# Fitting a minibinder to a helical face of steroid receptor RNA activator 1

How do you cover a patch of methionine and valine side chains when arginine, lysine and aspartate sit right beside it? Burying nonpolar surface helps binding, but stripping water from a charged group is costly unless it gains a partner. That is the problem on this largely helical site of steroid receptor RNA activator 1, isoform 3.

Target sequence: MGSCPASGVDPPSSPVIESETLIEDVLRPLEQALEDCRGHTKKQVCDDISRRLALLHEQWDGGKLSVPVKKRMALLVQELLHHQWDTADDIHRSLMVDHVTEVSQWMVGVKRLIAEKRSLSSEENKEEKSTVAPENQTIPGFQPSS

Starting binder, 67 residues: DLIEEIKKLIAEIKKKASAFELEFLEWFLEEFIKQYNRNRGNPEKRREIAEKFYDALKKMLEDADKQ

Folding the sequences together gives this model.
């Protein structure tokens, strides 16, 4: 268990690559975003996005995606999860600039998914901000009687 | 030459692609033009950009043909 005895060694590999990007760190958030969109986005569009995410999965498993692409995709999906649509689009653009031949086919789906999530979130924000309350307690409209 | 092949691929994609794919193509073409124009003093970089764009367009046409 103890993992402290390290001294400065220089293995031939890159020891700090380390928080390597796992496929589920990218695909699971994308698939969840697609599921969120199904009641909002036309089925035909959802099916096309799903096909593109399956291609991403296949290329990842096939070892066809470089480390810089994997890392930027992890950043992209984090921005998507935090509703930073413009930042996610910027990362998408940078991947299409720097790695176009590697990413272009499935980036078709990713770009549309960002747009659909932006649209869905805009509708939900209007609705949720008017109705959301913390449900752990009695609605604050009444005095807490102790 | 390469630009002419790119124009041919775009025309073929436009005949076959879904509206979803056409919106992406329009965005993608704008990004290509921007990168290409930023490099007008660098013919080798322009050729590299065009080759990568061409390869991506071939893949798009293959996808559109499967419909």
């Amino acid at each position: 268990m103890g993992s402290c005895p390290a001294s400065g060694v220089d293995p031939p590999s890159s020891p700090v690559i380390e928080s390597e990007t796992l496929i589920e760190d990218v695909l699971r958030p994308l698939e969840q975003a697609l599921e969120d969109c199904r009641g909002h986005t036309k089925k035909q569009v959802c099916d096309d996005i799903s096909r593109r995410l399956a291609l991403l999965h296949e290329q990842w498993d096939g070892g066809k995606l470089s480390v810089p692409v994997k890392k930027r995709m992890a950043l992209l999906v984090q921005e998507l999860l935090h509703h930073q649509w413009d930042t996610a689009d910027d990362i998408h653009r940078s991947l299409m600039v720097d790695h176009v031949t590697e990413v272009s086919q499935w980036m078709v789906g990713v770009k549309r998914l960002i747009a659909e999530k932006r649209s869905l979130s805009s509708e939900e924000n209007k609705e949720e901000k008017s109705t959301v309350a913390p449900e752990n307690q009695t609605i604050p409209g009444f005095q807490p009687s102790s | 030459d390469l630009i002419e092949e790119i124009k041919k691929l775009i025309a073929e994609i436009k005949k076959k692609a879904s509206a979803f794919e056409l919106e992406f193509l329009e965005w993608f073409l704008e990004e290509f033009i921007k990168q290409y124009n930023r490099n007008r003093g660098n013919p080798e970089k322009r050729r590299e950009i065009a080759e990568k764009f061409y390869d991506a367009l071939k893949k798009m046409l293959e996808d559109a043909d499967k419909q």

All structures and binding changes here are computed, and none is confirmed by measurement. Each mutant is built on and compared with the baseline, meaning the best design so far. Substitutions are always in the binder, which meets the target with its second and third helices.

## Asparagine in place of Ala56

Ala56, on helix 3, only grazes target Val100 and Ser104. Against the baseline, the predicted binding advantage goes heavily to the baseline. No reliable bound structure emerges; a larger, polar group may not fit this spot.

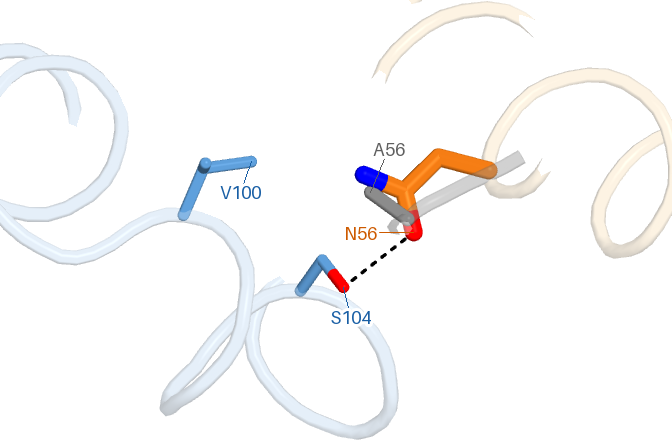
Asparagine in place of Ala56 near Val100 and Ser104, with the old side chain gray, the new one orange and target residues blue. Each close-up shows one of several predicted models, with close polar atoms joined by dashes; some don't hold up in repeat predictions, and the text doesn't count them.

## Tyrosine in place of Phe32

Phe32, on helix 2, has no consistent contact with the target. This mutant is predicted to outperform the baseline, and it becomes the new one. Tyr32 makes no consistent contact either, so the interface does not explain the gain.

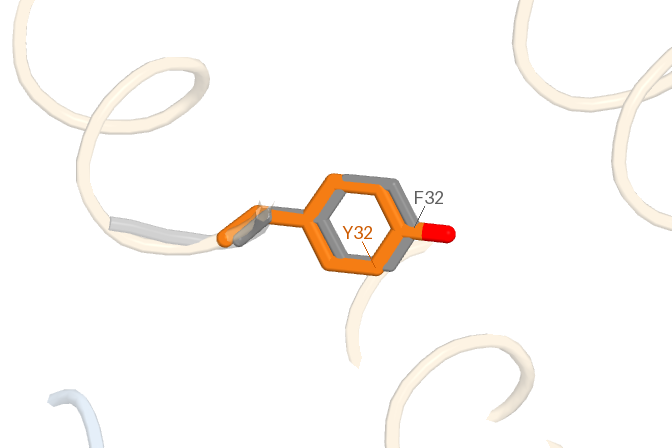
Tyrosine in place of Phe32, with no target residue near enough to draw.

## Glutamine, aspartate, methionine and methionine in place of Glu21, Phe24, Phe28 and Lys59

Glu21 pairs with target Arg52. Phe24 lies against target Met96, Met107, Val108 and Lys111, and Phe28 against Met96 and Val100. Lys59 hydrogen-bonds to the target's Thr101 backbone and touches Gln105. Following these substitutions, predicted binding drops sharply, with no dependable pose. Burying aspartate in a greasy patch is a plausible cause, though it is not isolated.

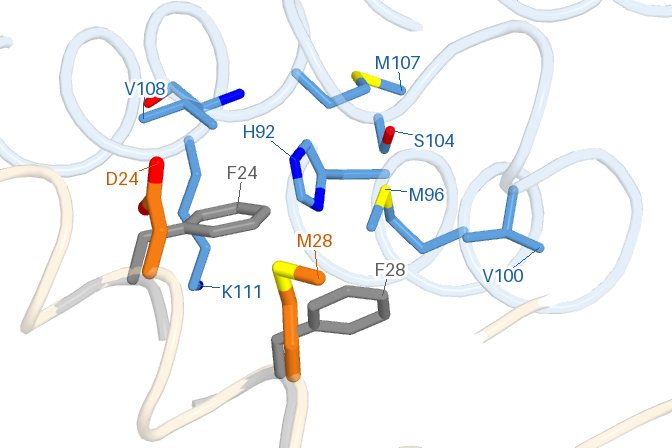
Aspartate and methionine in place of Phe24 and Phe28, overlaid on the earlier pose near target Met96, Val100, Met107 and Val108.

## Leucine, glutamate, proline and glutamate in place of Phe24, Trp27, Lys52 and Asp63

Beside Phe24, Trp27 covers target His92, Arg93, Met96 and Lys111. Binder Lys52 rests on target Val100 and Thr101, while Asp63 salt-bridges to target Arg52 and hydrogen-bonds to Gln105. The computed comparison strongly favors the baseline. The mutant finds no convincing placement, perhaps because it loses two aromatic rings and puts proline into a helix.

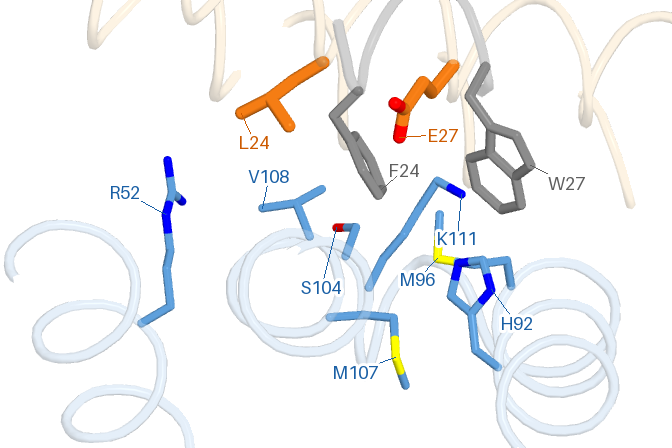
Leucine and glutamate in place of Phe24 and Trp27, near target His92, Met96, Met107 and Lys111.

## Methionine in place of Lys52

Here binder Lys52, which touches target Val100 and Thr101, changes alone. The mutant is predicted to underperform the baseline badly. Met52 keeps only the Val100 contact. That seems too small a change to explain the drop, so the lysine's charge may matter.

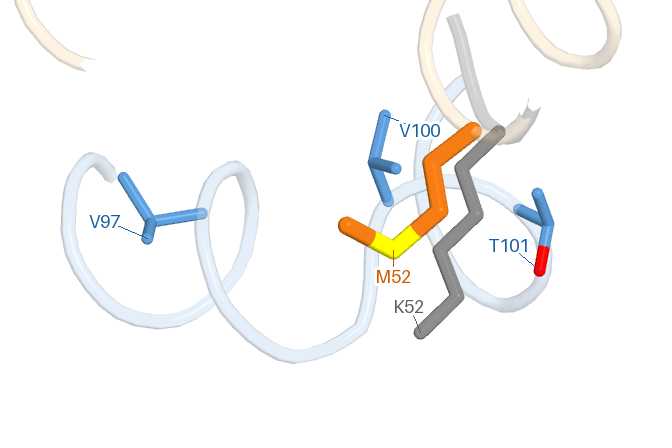
Methionine in place of Lys52, near target Val97, Val100 and Thr101.

## Proline in place of Lys59

Lys59 supplies a hydrogen bond to the target's Thr101 backbone and packs against Gln105. Following this substitution, modelled binding is greatly reduced. Pro59 still touches Gln105, but the hydrogen bond goes, as does the contact between binder Lys52 and Thr101. Proline lacks a backbone NH and probably distorts helix 3.

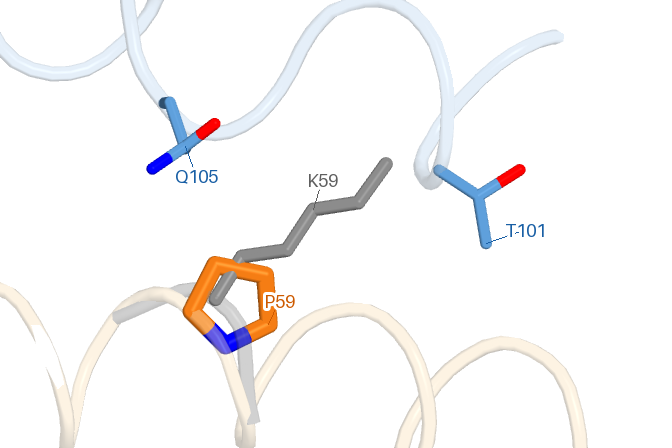
Proline in place of Lys59, beside target Thr101 and Gln105.

## Leucine in place of Glu31

Glu31, on helix 2, leans on target Arg93; the salt bridge they share in the starting design is not evident in this baseline. The predicted advantage goes to the mutant, which is carried forward. Leu31 keeps Arg93 and also reaches target Met96 and Val97, likely burying nonpolar surface that suits a carboxylate poorly.

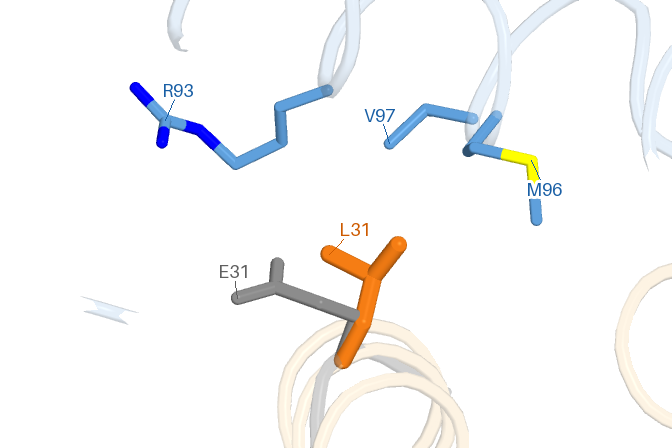
Leucine in place of Glu31, with target Arg93, Met96 and Val97.

## Tyrosine in place of Asp63

Asp63, near the end of helix 3, makes polar bonds to target Arg52 and Gln105. This mutant matches the baseline in predicted binding and is not kept. Tyr63 gives up both bonds and packs against Arg52 instead, apparently an even trade.

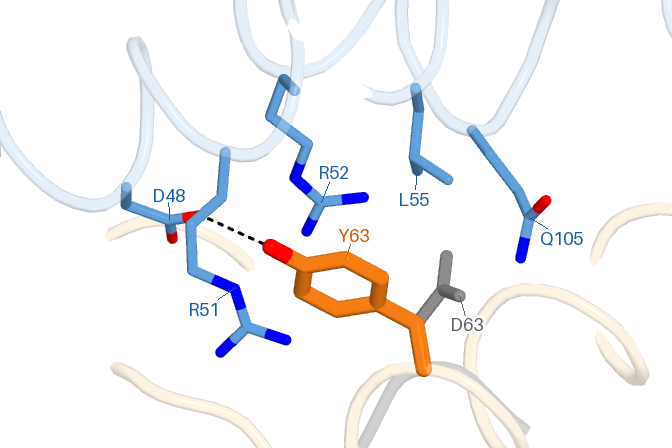
Tyrosine in place of Asp63, near target Arg52, Leu55 and Gln105.

## Glycine in place of Ala56

Ala56 offers just a methyl group to target Val100 and Ser104. Following its removal, predicted binding falls steeply. Gly56 brushes those residues and Thr101, but binder Lys52 and Lys59 both lose their hold on Thr101. Glycine may loosen the helix; with the asparagine result, this suggests a need for something both small and helix-friendly.

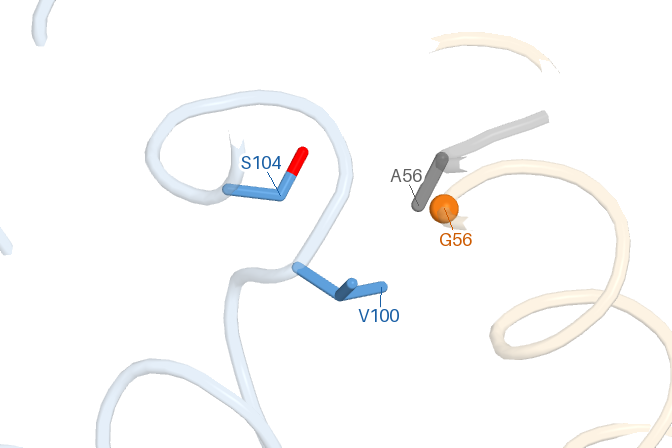
Glycine in place of Ala56, near target Val100 and Ser104.

## Tyrosine in place of Leu31

Leu31 sits against target Arg93, Met96 and Val97. The baseline holds a large predicted advantage over this mutant, which has no trustworthy pose. The rigid, hydroxyl-tipped ring is probably too bulky for a space that accepts leucine or glutamate.

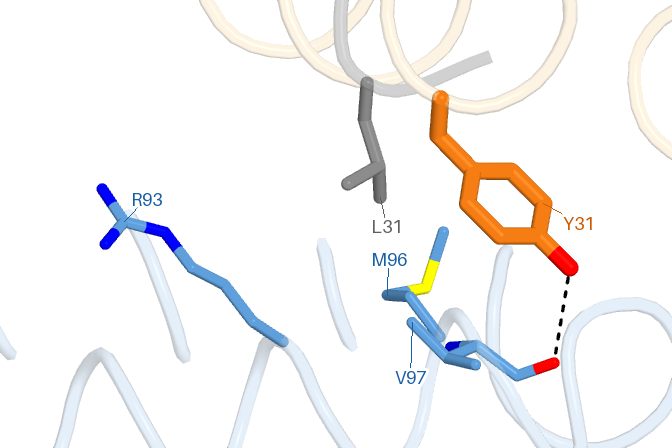
Tyrosine in place of Leu31, beside target Arg93, Met96 and Val97.

## Tyrosine, glutamine, leucine and tyrosine in place of Phe20, Glu21, Lys59 and Asp63

Phe20 contacts target Asp48, Ile49, Val108 and Arg112. Glu21 and Asp63 both salt-bridge to target Arg52, and Lys59 meets Thr101 and Gln105. The mutant is predicted to outperform the baseline and replaces it.

Tyr20 swaps target Ile49 for Val45, and both it and Gln21 hydrogen-bond to Asp48. Leu59 packs on target Thr101 and Gln105, with a backbone hydrogen bond to the latter. Tyr63 covers target Arg52, Leu55 and Gln105, while binder Lys52 slips away from Val100 and Thr101. Broader packing and new hydrogen bonds seem to outweigh the lost salt bridges. No single substitution can take the credit, and Tyr63 alone was a tie.

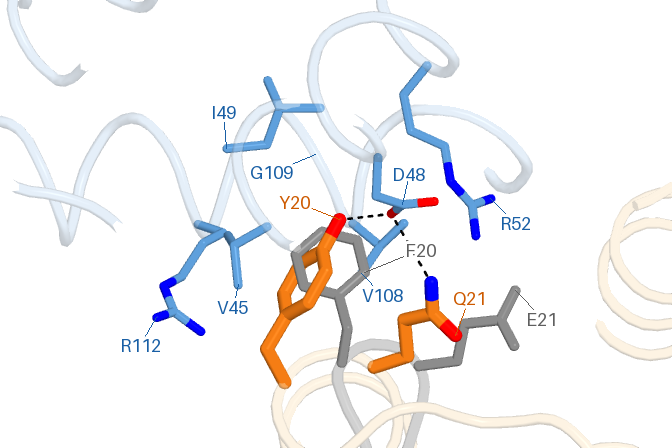
Tyrosine and glutamine in place of Phe20 and Glu21, near target Val45, Asp48, Arg52, Val108 and Arg112.

## Proline, alanine, alanine and valine in place of Phe28, Leu59, Met60 and Tyr63

Phe28 covers target Met96 and Val100, Leu59 meets Thr101 and Gln105, Met60 touches Ser104, and Tyr63 spans Arg52, Leu55 and Gln105. Following these substitutions, computed binding is much weaker, with no settled pose. Proline in helix 2 and three smaller side chains on helix 3 could all contribute.

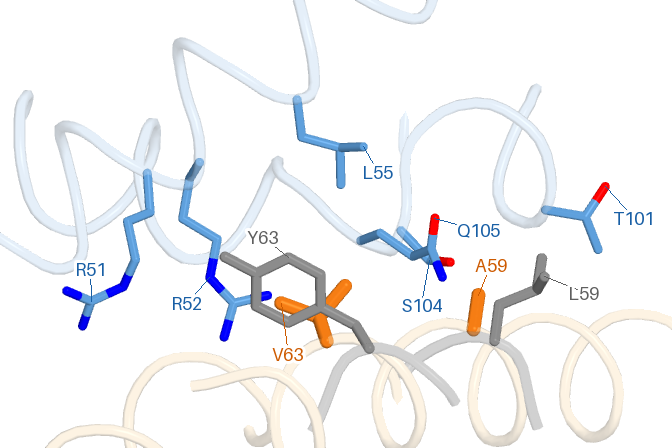
Valine and alanine in place of Tyr63 and Leu59, overlaid on the earlier pose near target Arg52, Leu55, Thr101 and Gln105.

## Alanine, phenylalanine, isoleucine and leucine in place of Phe24, Ala56, Met60 and Tyr63

Phe24 fills the target patch around Met96 and Met107, and Ala56 skims Val100, Thr101 and Ser104. Met60 and Tyr63 cover target Ser104 and the Arg52 area. Prediction favors the baseline by a wide margin, and the mutant's placement is uncertain. A cavity at position 24 and crowding at 56 are both plausible.

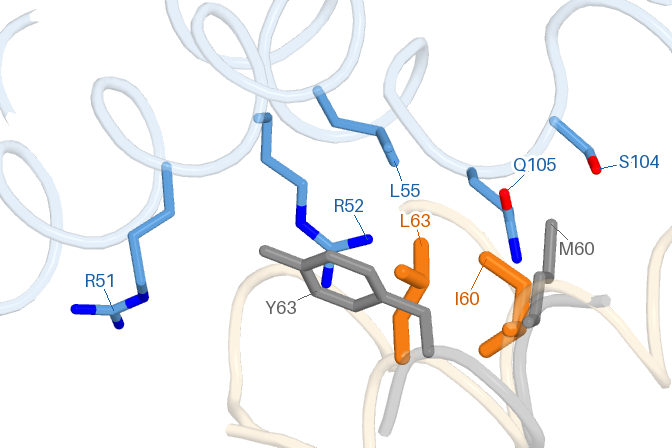
Leucine and isoleucine in place of Tyr63 and Met60, overlaid on the earlier pose near target Arg52, Leu55, Ser104 and Gln105.

## Leucine in place of Asp55

Binder Asp55, on helix 3, scarcely reaches target Thr101. This mutant is expected to bind about as well as the baseline, which stays. Leu55 does pack against Thr101, but the contact is probably too peripheral to matter.

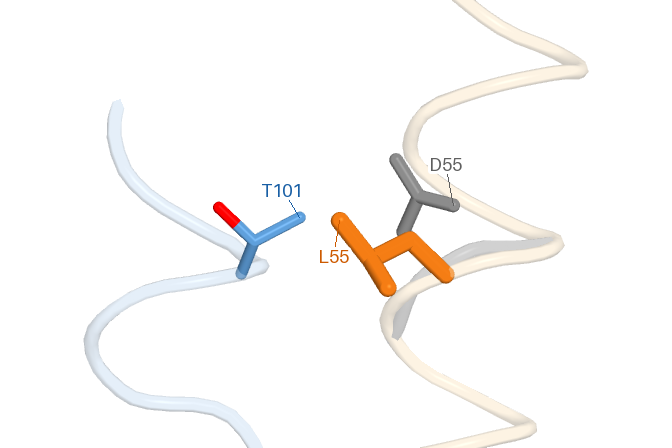
Leucine in place of Asp55, beside target Thr101.

## Tyrosine, isoleucine, serine and arginine in place of Leu31, Met60, Glu62 and Tyr63

Leu31 contacts target Arg93, Met96 and Val97, and Met60 contacts Ser104. Glu62 grazes target Gln105, which Tyr63 covers along with Arg52 and Leu55. Following these substitutions, predicted binding is far lower and no clear pose forms. Tyr31 does this on its own in an earlier baseline, so little can be concluded about the others.

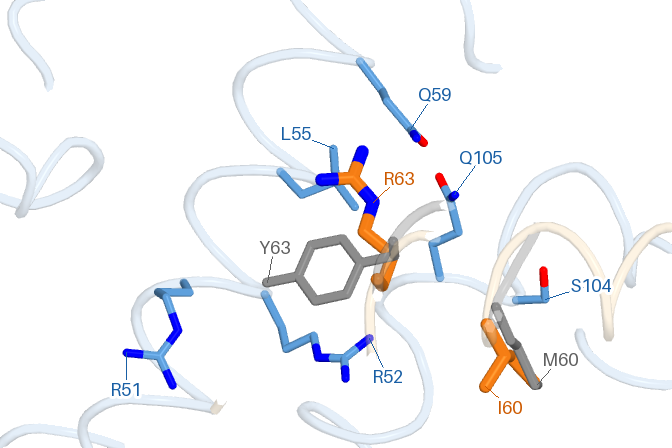
Arginine and isoleucine in place of Tyr63 and Met60, overlaid on the earlier pose near target Arg51, Arg52, Ser104 and Gln105.

## Aspartate in place of Ala56

Ala56 lightly touches target Val100, Thr101 and Ser104. The modelled advantage lies overwhelmingly with the baseline, and the mutant has no reliable pose. Aspartate is larger, charged and a poor helix former, all likely liabilities here.

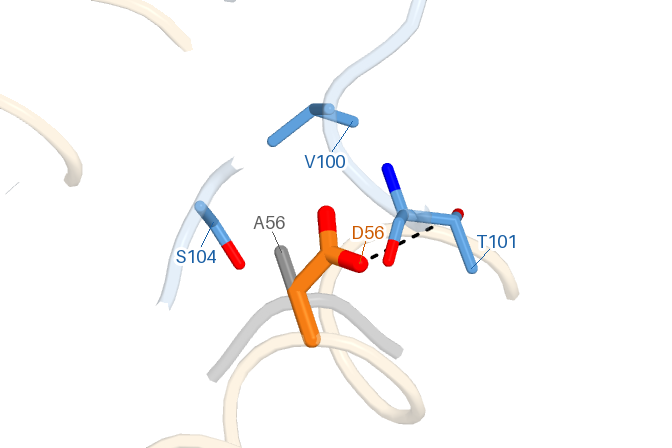
Aspartate in place of Ala56, near target Val100, Thr101 and Ser104.

## Tyrosine in place of Lys52

Binder Lys52 now only skims target Val100 and Thr101. The mutant is predicted to fall far short of the baseline. Tyr52 packs against Val100, so the contacts do not explain the loss. As with methionine, removing the charge may be responsible.

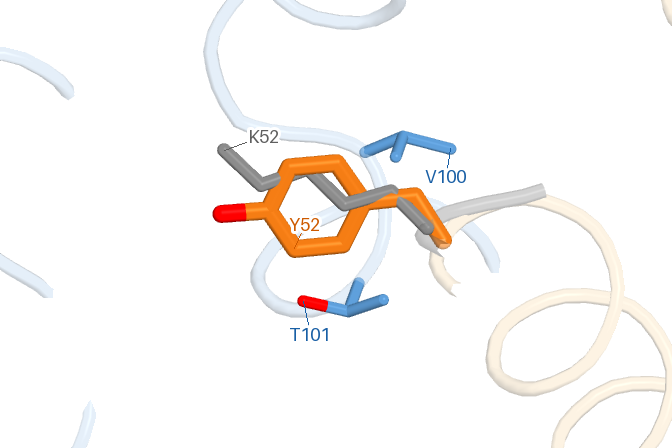
Tyrosine in place of Lys52, near target Val100 and Thr101.

## Glutamate in place of Tyr63

Tyr63 lies across target Arg52, Leu55 and Gln105. Following this substitution, predicted binding is essentially unaltered, and the baseline stays. Glu63 retains Leu55 and Gln105 and forms a salt bridge with target Arg51, which presumably offsets the lost ring.

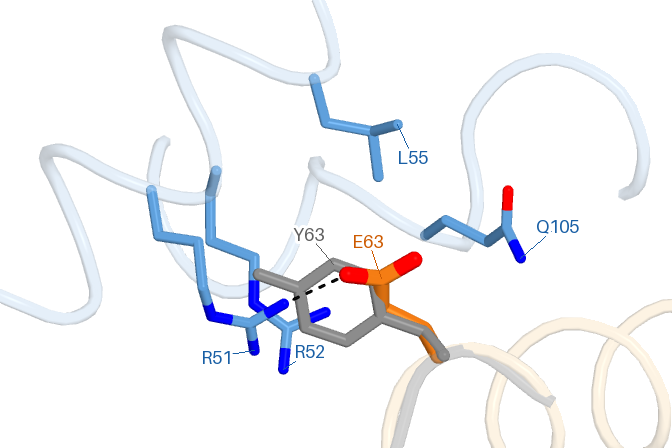
Glutamate in place of Tyr63, near target Arg51, Arg52, Leu55 and Gln105.

## The best design and what this target wants

The best design carries Tyr20, Gln21, Leu31, Tyr32, Leu59 and Tyr63. It has a confidently modelled interface and is predicted to bind far better than the starting binder.

Final sequence: DLIEEIKKLIAEIKKKASAYQLEFLEWFLELYIKQYNRNRGNPEKRREIAEKFYDALKLMLEYADKQ

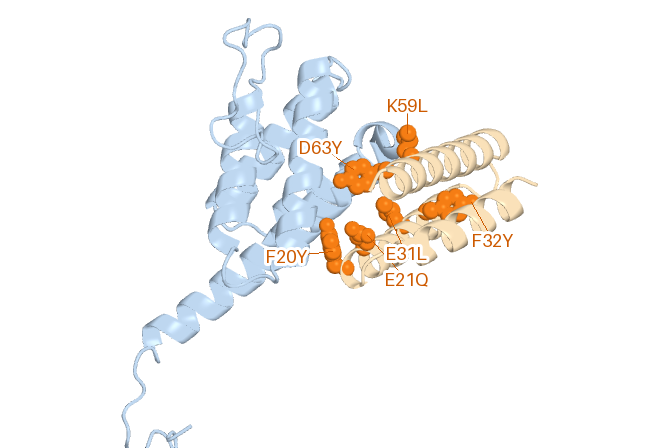
The final complex, with the target pale blue, the binder pale orange and side chains that differ from the start as orange spheres.

The predictions favor a nonpolar core on binder helix 2. Phe24, Trp27 and Phe28 surround target Met96, although these rings were only ever changed alongside other positions. Position 31 suits a medium aliphatic side chain, next to binder Gln35 on target Val97. Tyr32 helps without an evident contact.

Toward the edges, the favored combination has Tyr20 and Gln21 hydrogen-bonding to target Asp48, with Leu59 and Met60 against the target's Thr101, Ser104 and Gln105. Binder position 63 tolerates tyrosine or an acid near the target's arginines, and position 55 accepts aspartate or leucine.

The predictions also favor keeping binder Ala56 and Lys52, however slight their contacts look. They argue against tyrosine at 31, proline within the binding helices, glycine or larger polar groups at 56, and hydrophobic replacements at 52.